Q: One serine stands out at this site, on a helix where all three of the nanobody's binding loops meet. It belongs to the target, a DUF1652 domain-containing protein from Pseudomonas. These are the sequences, numbered consecutively along each chain.

Target: MFLSALELRNIIESSFLPRRCQCTLSPDLSMTVKVYADGETDHLDLLKTGIDARRLNGCREINELIAGLRTDLQHHYIEPGHTQPMRKAL

Starting nanobody: QVQLVESGGGLVQAGGSLRLSCAASGRTSSILFIGWFRQAPGKEREFVAAIHFYVGDTYYADSVKGRFTISRDNAKNTVYLQMNSLKPEDTAVYYCAAQVTVTPRIRRPEGYDYWGQGTQVTVSS

Co-folded model of the target and the binder:
């Protein structure tokens, strides 16, 4: 991998701007990407876990990941088992 | 830790074309966006275009959309601004800038950490 862990996370997070995005990488190189709903909220529009960062070896692989995440974001994908903060009640 | 050098400015007649180059060196792996800004005498620095260095997404000011194209040659760490159908109001000093810190301000000078020296573009009537 040519990129540091910080550089990789910055690339992914900046690809969703202006949306707030948090990309985290565990010691076993499993990556989690969160994209938050607009506004000042902890509600997620995307939660993807279990991404194998070891396979992100170059520009093509990173672009393929981002394209897939953008598709998942369009469908508001949330990894099963995650409990979200509640949006304000009606 | 990032150095940027613009080139390709000059004098051109209205309706003509120029291609600006922004050559990046140093820690180029930290670059997230490259942006072009311009400043005419007595005016604030104005956003022109930006490109995400890895994803390749492009952004344009409304005043240049359809006339200007930003692109990147990854092998050369160089970003280009192709300027077509130039108008006298495009006359300005053009700066390239690099964002290395994640911020939503991709269209604002405050969102960019490193700046080139600028290149003059003059469009005559």
């Amino acid at each position: 991998m040519f990129l540091s862990a910080l550089e990789l996370r910055n690339i992914i997070e900046s690809s969703f701007l202006p949306r707030r995005c948090q990309c985290t990488l565990s010691p076993d190189l499993s990556m989690t990407v969160k994209v938050y709903a607009d506004g000042e909220t902890d509600h997620l529009d995307l939660l993807k876990t279990g991404i194998d960062a070891r396979r992100l070896n170059g520009c093509r692989e990173i672009n393929e990941l981002i394209a897939g995440l953008r598709t998942d974001l369009q469908h508001h994908y949330i990894e099963p088992g995650h409990t979200q903060p509640m949006r304000k009640a009606l | 830790q990032v150095q940027l050098v613009e080139s390709g400015g000059g004098l051109v007649q209205a309706g003509g074309s120029l291609r600006l180059s922004c050559a990046a060196s140093g820690r180029t792996s930290s670059i997230l966006f490259i942006g072009w800004f311009r400043q005419a005498p007595g005016k604030e620095r104005e956003f022109v275009a930006a490109i995400h260095f890895y994803v390749g997404d492009t952004y344009y000011a409304d005043s240049v959309k359809g006339r200007f194209t930003i692109s990147r040659d990854n092998a050369k760490n160089t970003v280009y601004l192709q300027m077509n159908s130039l108008k006298p109001e495009d006359t300005a000093v053009y700066y390239c800038a690099a964002q290395v810190t994640v911020t939503p301000r991709i269209r604002r000078p405050e969102g960019y950490d490193y700046w080139g020296q600028g290149t003059q573009v003059t469009v005559s009537s």

How does the nanobody sit?

A: Its loops lie across the helical stretch around that serine, target S14, and CDR2 reaches on to target N63, I66 and R70. All structures and binding changes here are computed by a model, not measured.

Q: The first trial makes the binder substitutions Y54→N and D57→W, both in CDR2. What happens?

A: Predicted binding is greatly reduced, with no reliable pose. Y54 lies against target I11 and hydrogen-bonds through its backbone to target N63, while D57 forms a salt bridge with target R70. Losing either the ring or the charge could be responsible.

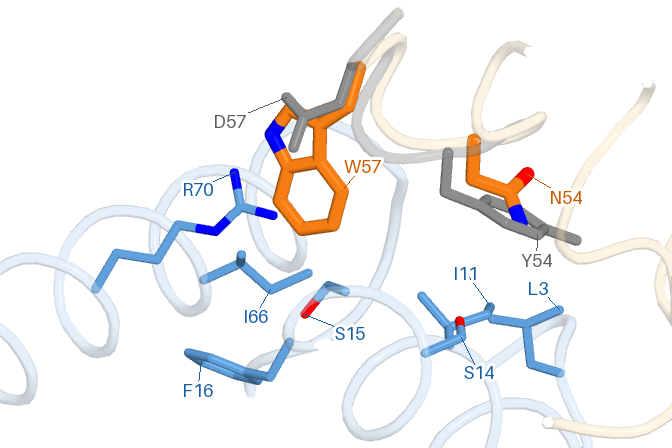
Y54→N and D57→W laid onto the earlier pose near target I11, I66 and R70, with old side chains gray, new ones orange and target residues blue. In every panel, a dashed line is a polar contact in that particular model; the text follows the consensus of the predictions, so the two can differ.

Q: What about S29→L in CDR1 with Y54→R?

A: The pair scores below the parent sequence, meaning the best design so far. L29 trades a hydrogen bond to target E7 for contact with target M1 and L3. R54 still touches target I11 but loses the backbone bond to N63. New contacts from binder R27 and S30 evidently do not compensate.

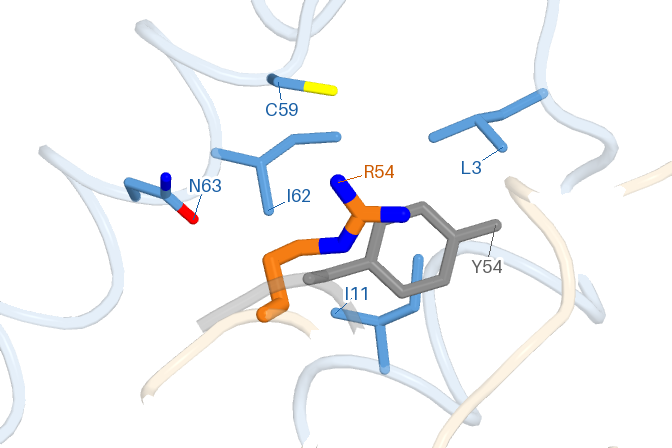
Y54→R beside target I11, C59, I62 and N63.

Q: And L32→N alone, in CDR1?

A: It is predicted to be strongly deleterious. L32 nestles against target N10, I11 and S14, and with asparagine the model cannot place the binder confidently. The size is similar, so this spot probably needs a nonpolar surface.

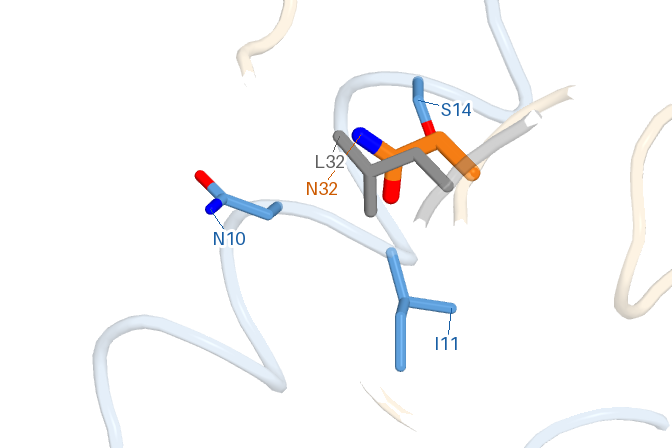
L32→N beside target N10, I11 and S14.

Q: How does H52→F in CDR2 fare with V102→N in CDR3?

A: The modelled interaction gets much weaker, and the pose becomes uncertain. Phenylalanine cannot reproduce the hydrogen bond from H52 to target S14, while asparagine puts a polar group where V102 rests on target N10, S14 and L17. Either could matter.

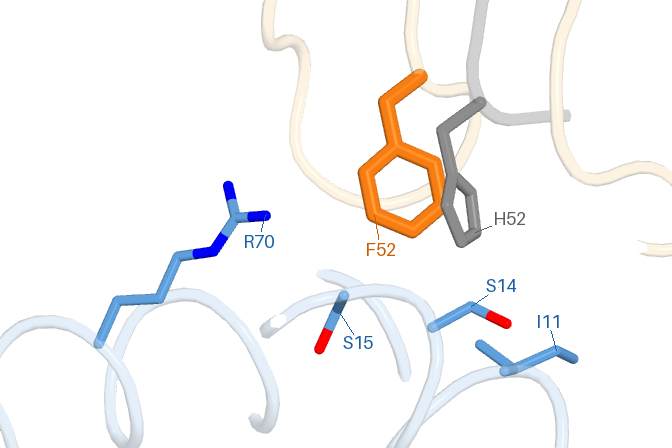
H52→F near target I11, S14 and S15.

Q: What does T103→Y do in CDR3?

A: Predicted binding is improved, and Y103 is carried forward. Both threonine and tyrosine only graze target L17, so the contacts do not explain the gain.

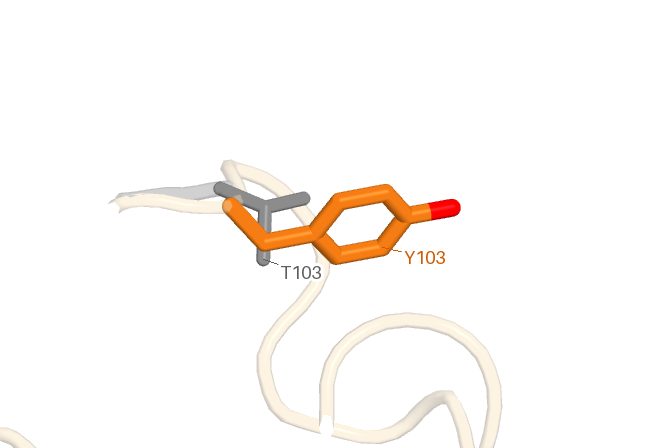
T103→Y, with no target residue close enough to draw.

Q: On that parent sequence, what about T28→K in CDR1 with H52→G?

A: This is expected to hurt badly, and no dependable pose emerges. T28 has no lasting target contact, which makes the loss of the ring and its bond to target S14 the likelier cause, though the trial does not separate them.

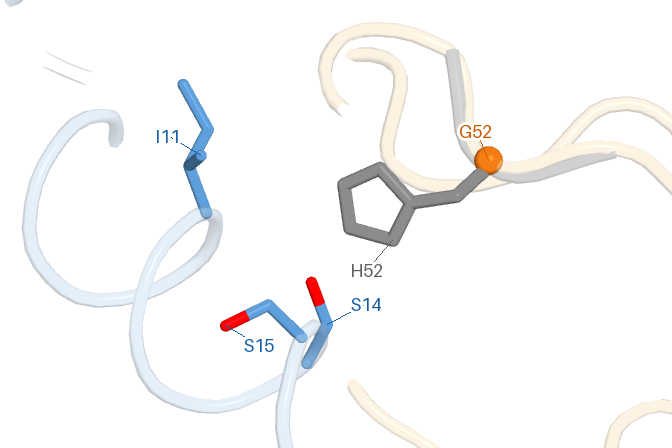
H52→G laid onto the earlier pose near target I11, S14 and S15.

Q: And H52→Y by itself?

A: It scores far below the parent sequence, again without a trustworthy pose. Tyrosine can hydrogen-bond, but it is longer than histidine and may not fit against target S14 as the loops currently sit.

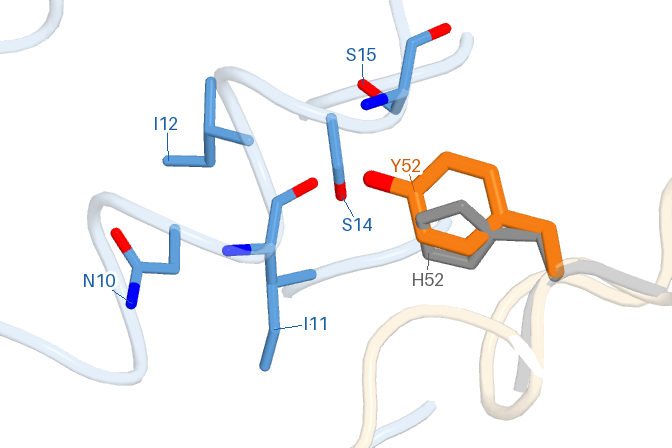
H52→Y laid onto the earlier pose near target I11, S14 and S15.

Q: What follows from I34→T in CDR1 and R108→G in CDR3?

A: The modelled interaction gets stronger, and both are kept. Neither position holds a steady target contact before or after. Elsewhere, binder R27 gains a hydrogen bond to the backbone of target F2, S30 meets target E7, and I106 meets target L17. The smaller side chains may let the loops settle differently, but neither substitution can be credited alone.

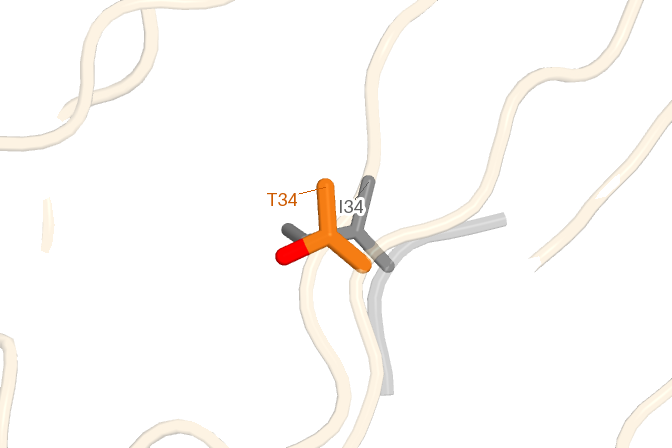
I34→T, with no target residue near enough to show.

Q: How about V55→N in CDR2 with V102→R?

A: Predicted binding is sharply reduced. N55 gives up valine's contact with target I66, instead bonding to target S15 and leaning on R70. R102 loses target N10, and binder L32 slips off target S14. The new hydrogen bond apparently cannot replace the lost packing.

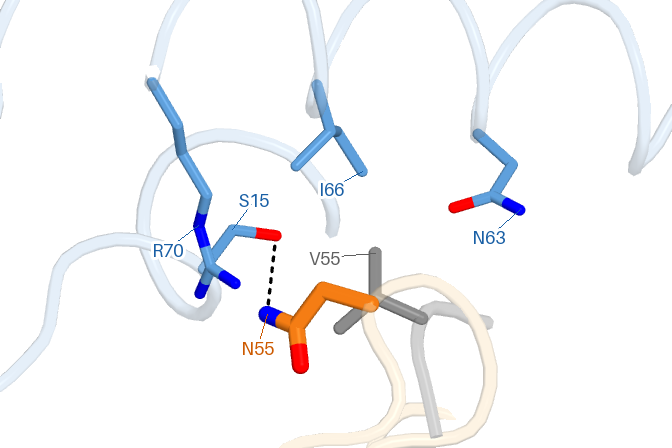
V55→N among target S15, N63, I66 and R70.

Q: What does L32→S give?

A: A much weaker modelled interaction, with no convincing pose. Serine is small and polar and cannot cover target N10, I11 and S14 as leucine does. Together with the asparagine result, this points to a need for nonpolar bulk.

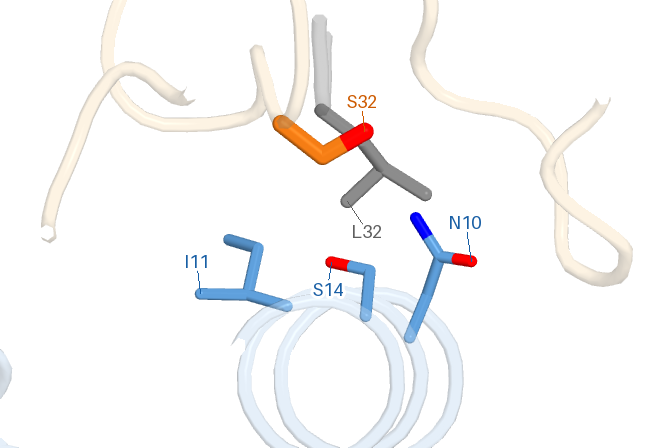
L32→S beside target N10, I11 and S14.

Q: And V55→E with P104→M in CDR3?

A: The pair is predicted to be highly deleterious, leaving the pose unresolved. Glutamate brings a charge to where valine touches the greasy target I66. P104 only brushes target L17, but its rigid ring may shape CDR3, so either change could be at fault.

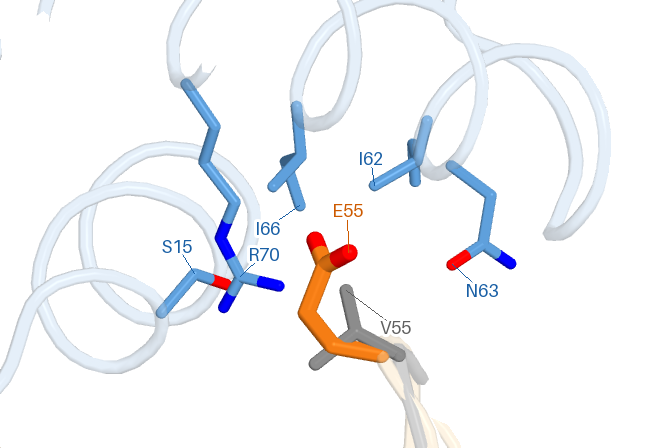
V55→E laid onto the earlier pose near target N63, I66 and R70.

Q: What happens when S29→L and H52→Y come together?

A: They score above the parent sequence and are both carried forward. L29 keeps contact with target M1 but gives up the bond to E7. Y52 retains the hydrogen bond to target S14, adds bonds to the backbone of I11 and S15, and rests against S14 and S15. Binder F53 now reaches target C59, V55 reaches target N63, and the V100 backbone bonds to target N10.

Q: Yet each appeared in a variant that scored lower.

A: Yes, so context seems to matter. L29 was then paired with R54, and Y52 had none of L29, T34 or G108 alongside it. Which difference lets the tyrosine fit is unresolved.

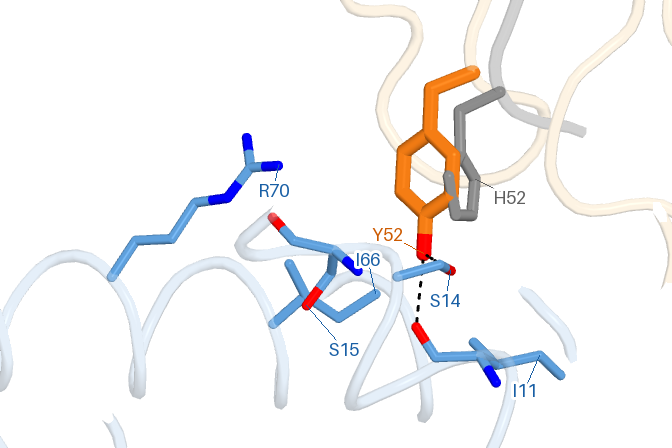
H52→Y among target I11, S14, S15 and I66.

Q: From there, what does Y54→P do?

A: It is expected to hurt severely, and the model finds no settled pose. Y54 now spans target I11, C59 and I62, with its backbone bonded to N63. Proline removes the aromatic ring, lacks a backbone NH and restricts the loop, any of which could disrupt that fit.

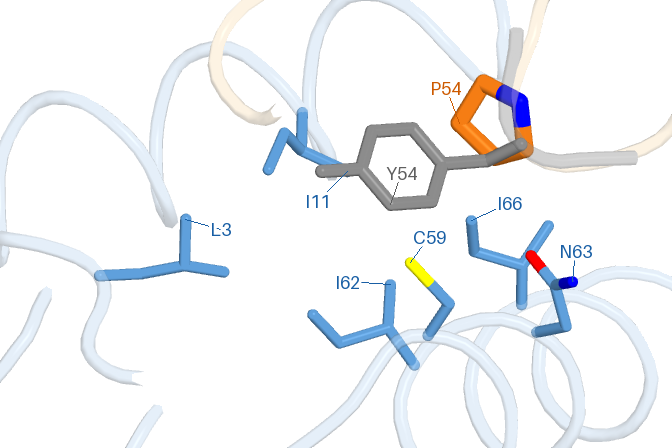
Y54→P laid onto the earlier pose near target I11, C59, I62 and N63.

Q: And Y52→I?

A: Predicted binding is heavily reduced. Isoleucine keeps none of tyrosine's contacts with target I11, S14 and S15. Binder L29 picks up target L3, G58 and C59, but binder R27, L32 and F33 lose their hold on target F2, S14 and L17, respectively. A hydrophobic side chain alone seems insufficient at position 52.

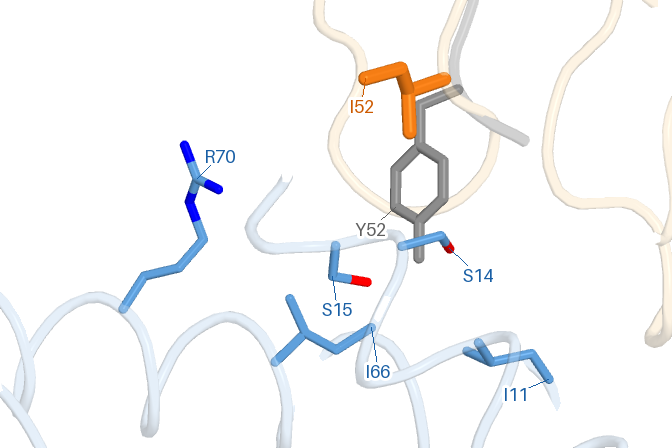
Y52→I near target I11, S14 and S15.

Q: What about L29→F with Y54→F?

A: The variant scores well below the parent sequence, a large drop. F29 moves from target M1 to F2 and L3, while binder R27 and S30 lose their contacts with target F2 and E7, respectively. F54 keeps target I11, I62 and the backbone bond to N63, exchanging C59 for I66. A disturbed CDR1 is plausible, but the missing tyrosine hydroxyl may also count.

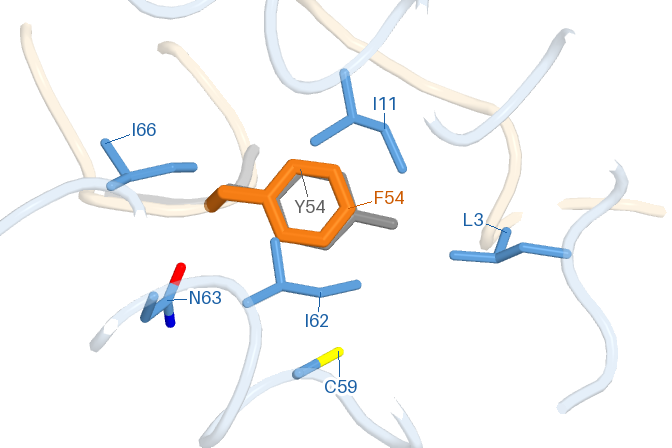
Y54→F among target I11, C59, I62, N63 and I66.

Q: How does F53→V fare in CDR2?

A: Predicted binding is reduced. Valine no longer reaches target C59. Binder Y52 loses its hydrogen bonds to target S14 and S15, and V102 loses its backbone bond to target N10, despite new packing by L29 and Y52. The phenyl ring may help position its neighbours.

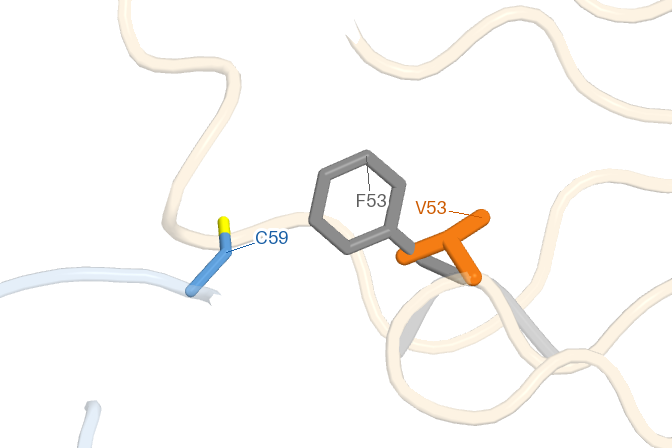
F53→V beside target C59.

Q: And P104→M with I106→Y, both in CDR3?

A: The modelled interaction gets far weaker, with no clear pose. I106 lies against target L17, where tyrosine may be too bulky. Both variants containing M104 fare badly, but neither isolates it.

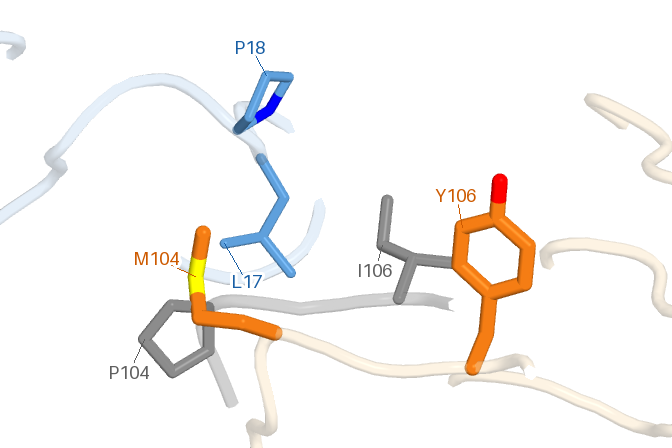
P104→M and I106→Y near target L17 and P18.

Q: What about L32→A with Y59→R in CDR2?

A: This is predicted to be very deleterious, and the binder's placement is uncertain. Alanine is nonpolar but probably too short to cover target N10, I11 and S14. Binder Y59 only skims target L17, though the arginine could contribute to the drop.

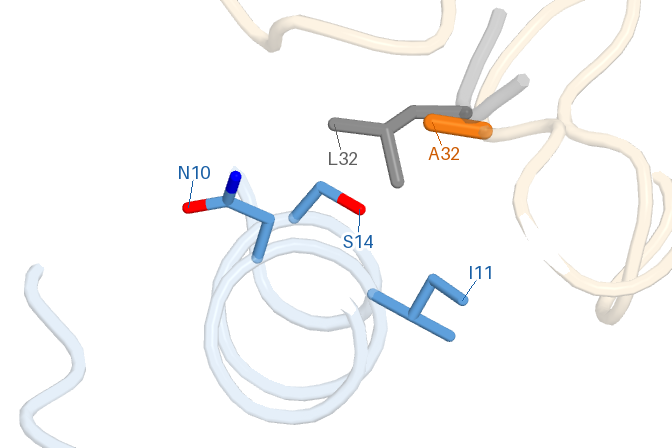
L32→A beside target N10, I11 and S14.

Q: Which design is best overall?

A: The one carrying S29→L, I34→T, H52→Y, T103→Y and R108→G. Its predicted binding is greatly improved over the start, and its interface is modelled with confidence.

Final nanobody: QVQLVESGGGLVQAGGSLRLSCAASGRTLSILFTGWFRQAPGKEREFVAAIYFYVGDTYYADSVKGRFTISRDNAKNTVYLQMNSLKPEDTAVYYCAAQVTVYPRIRGPEGYDYWGQGTQVTVSS

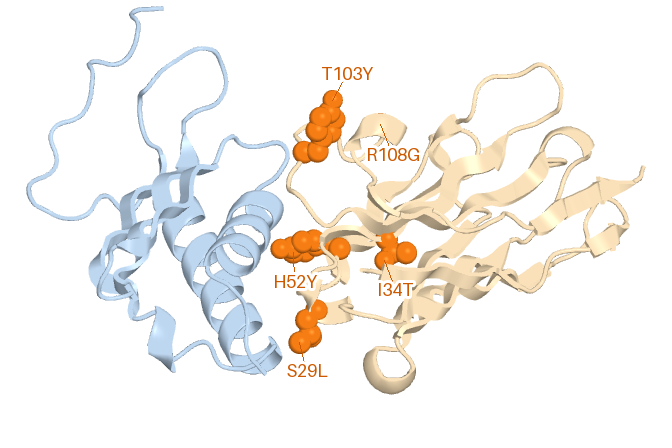
The final complex, with the target pale blue, the binder pale orange and side chains that differ from the start as orange spheres.

Q: So what does this target want from a binder?

A: The predictions favor close packing around target N10, I11 and S14, supported by hydrogen bonds. Binder position 32 wants leucine's nonpolar bulk. Position 52 wants a ring that can bond to target S14: histidine serves, and tyrosine reaches further, though it is favored only in the later sequence context. Aromatic F53 and Y54 cover target C59, I11 and I62.

Around that core, the favored design has valines at 55 and 102, D57 paired with target R70, R27 paired with target E7, L29 on target M1, and F33 and I106 on target L17. Support for these is less direct, since none was changed alone. Positions with little or no target contact also deserve attention, as Y103 and the T34 and G108 pair suggest.

The predictions argue against small or polar residues at 32, ringless ones at 52, shrinking 53 and proline at 54. More tentatively, they disfavor polar or charged replacements for the two valines and methionine in place of P104.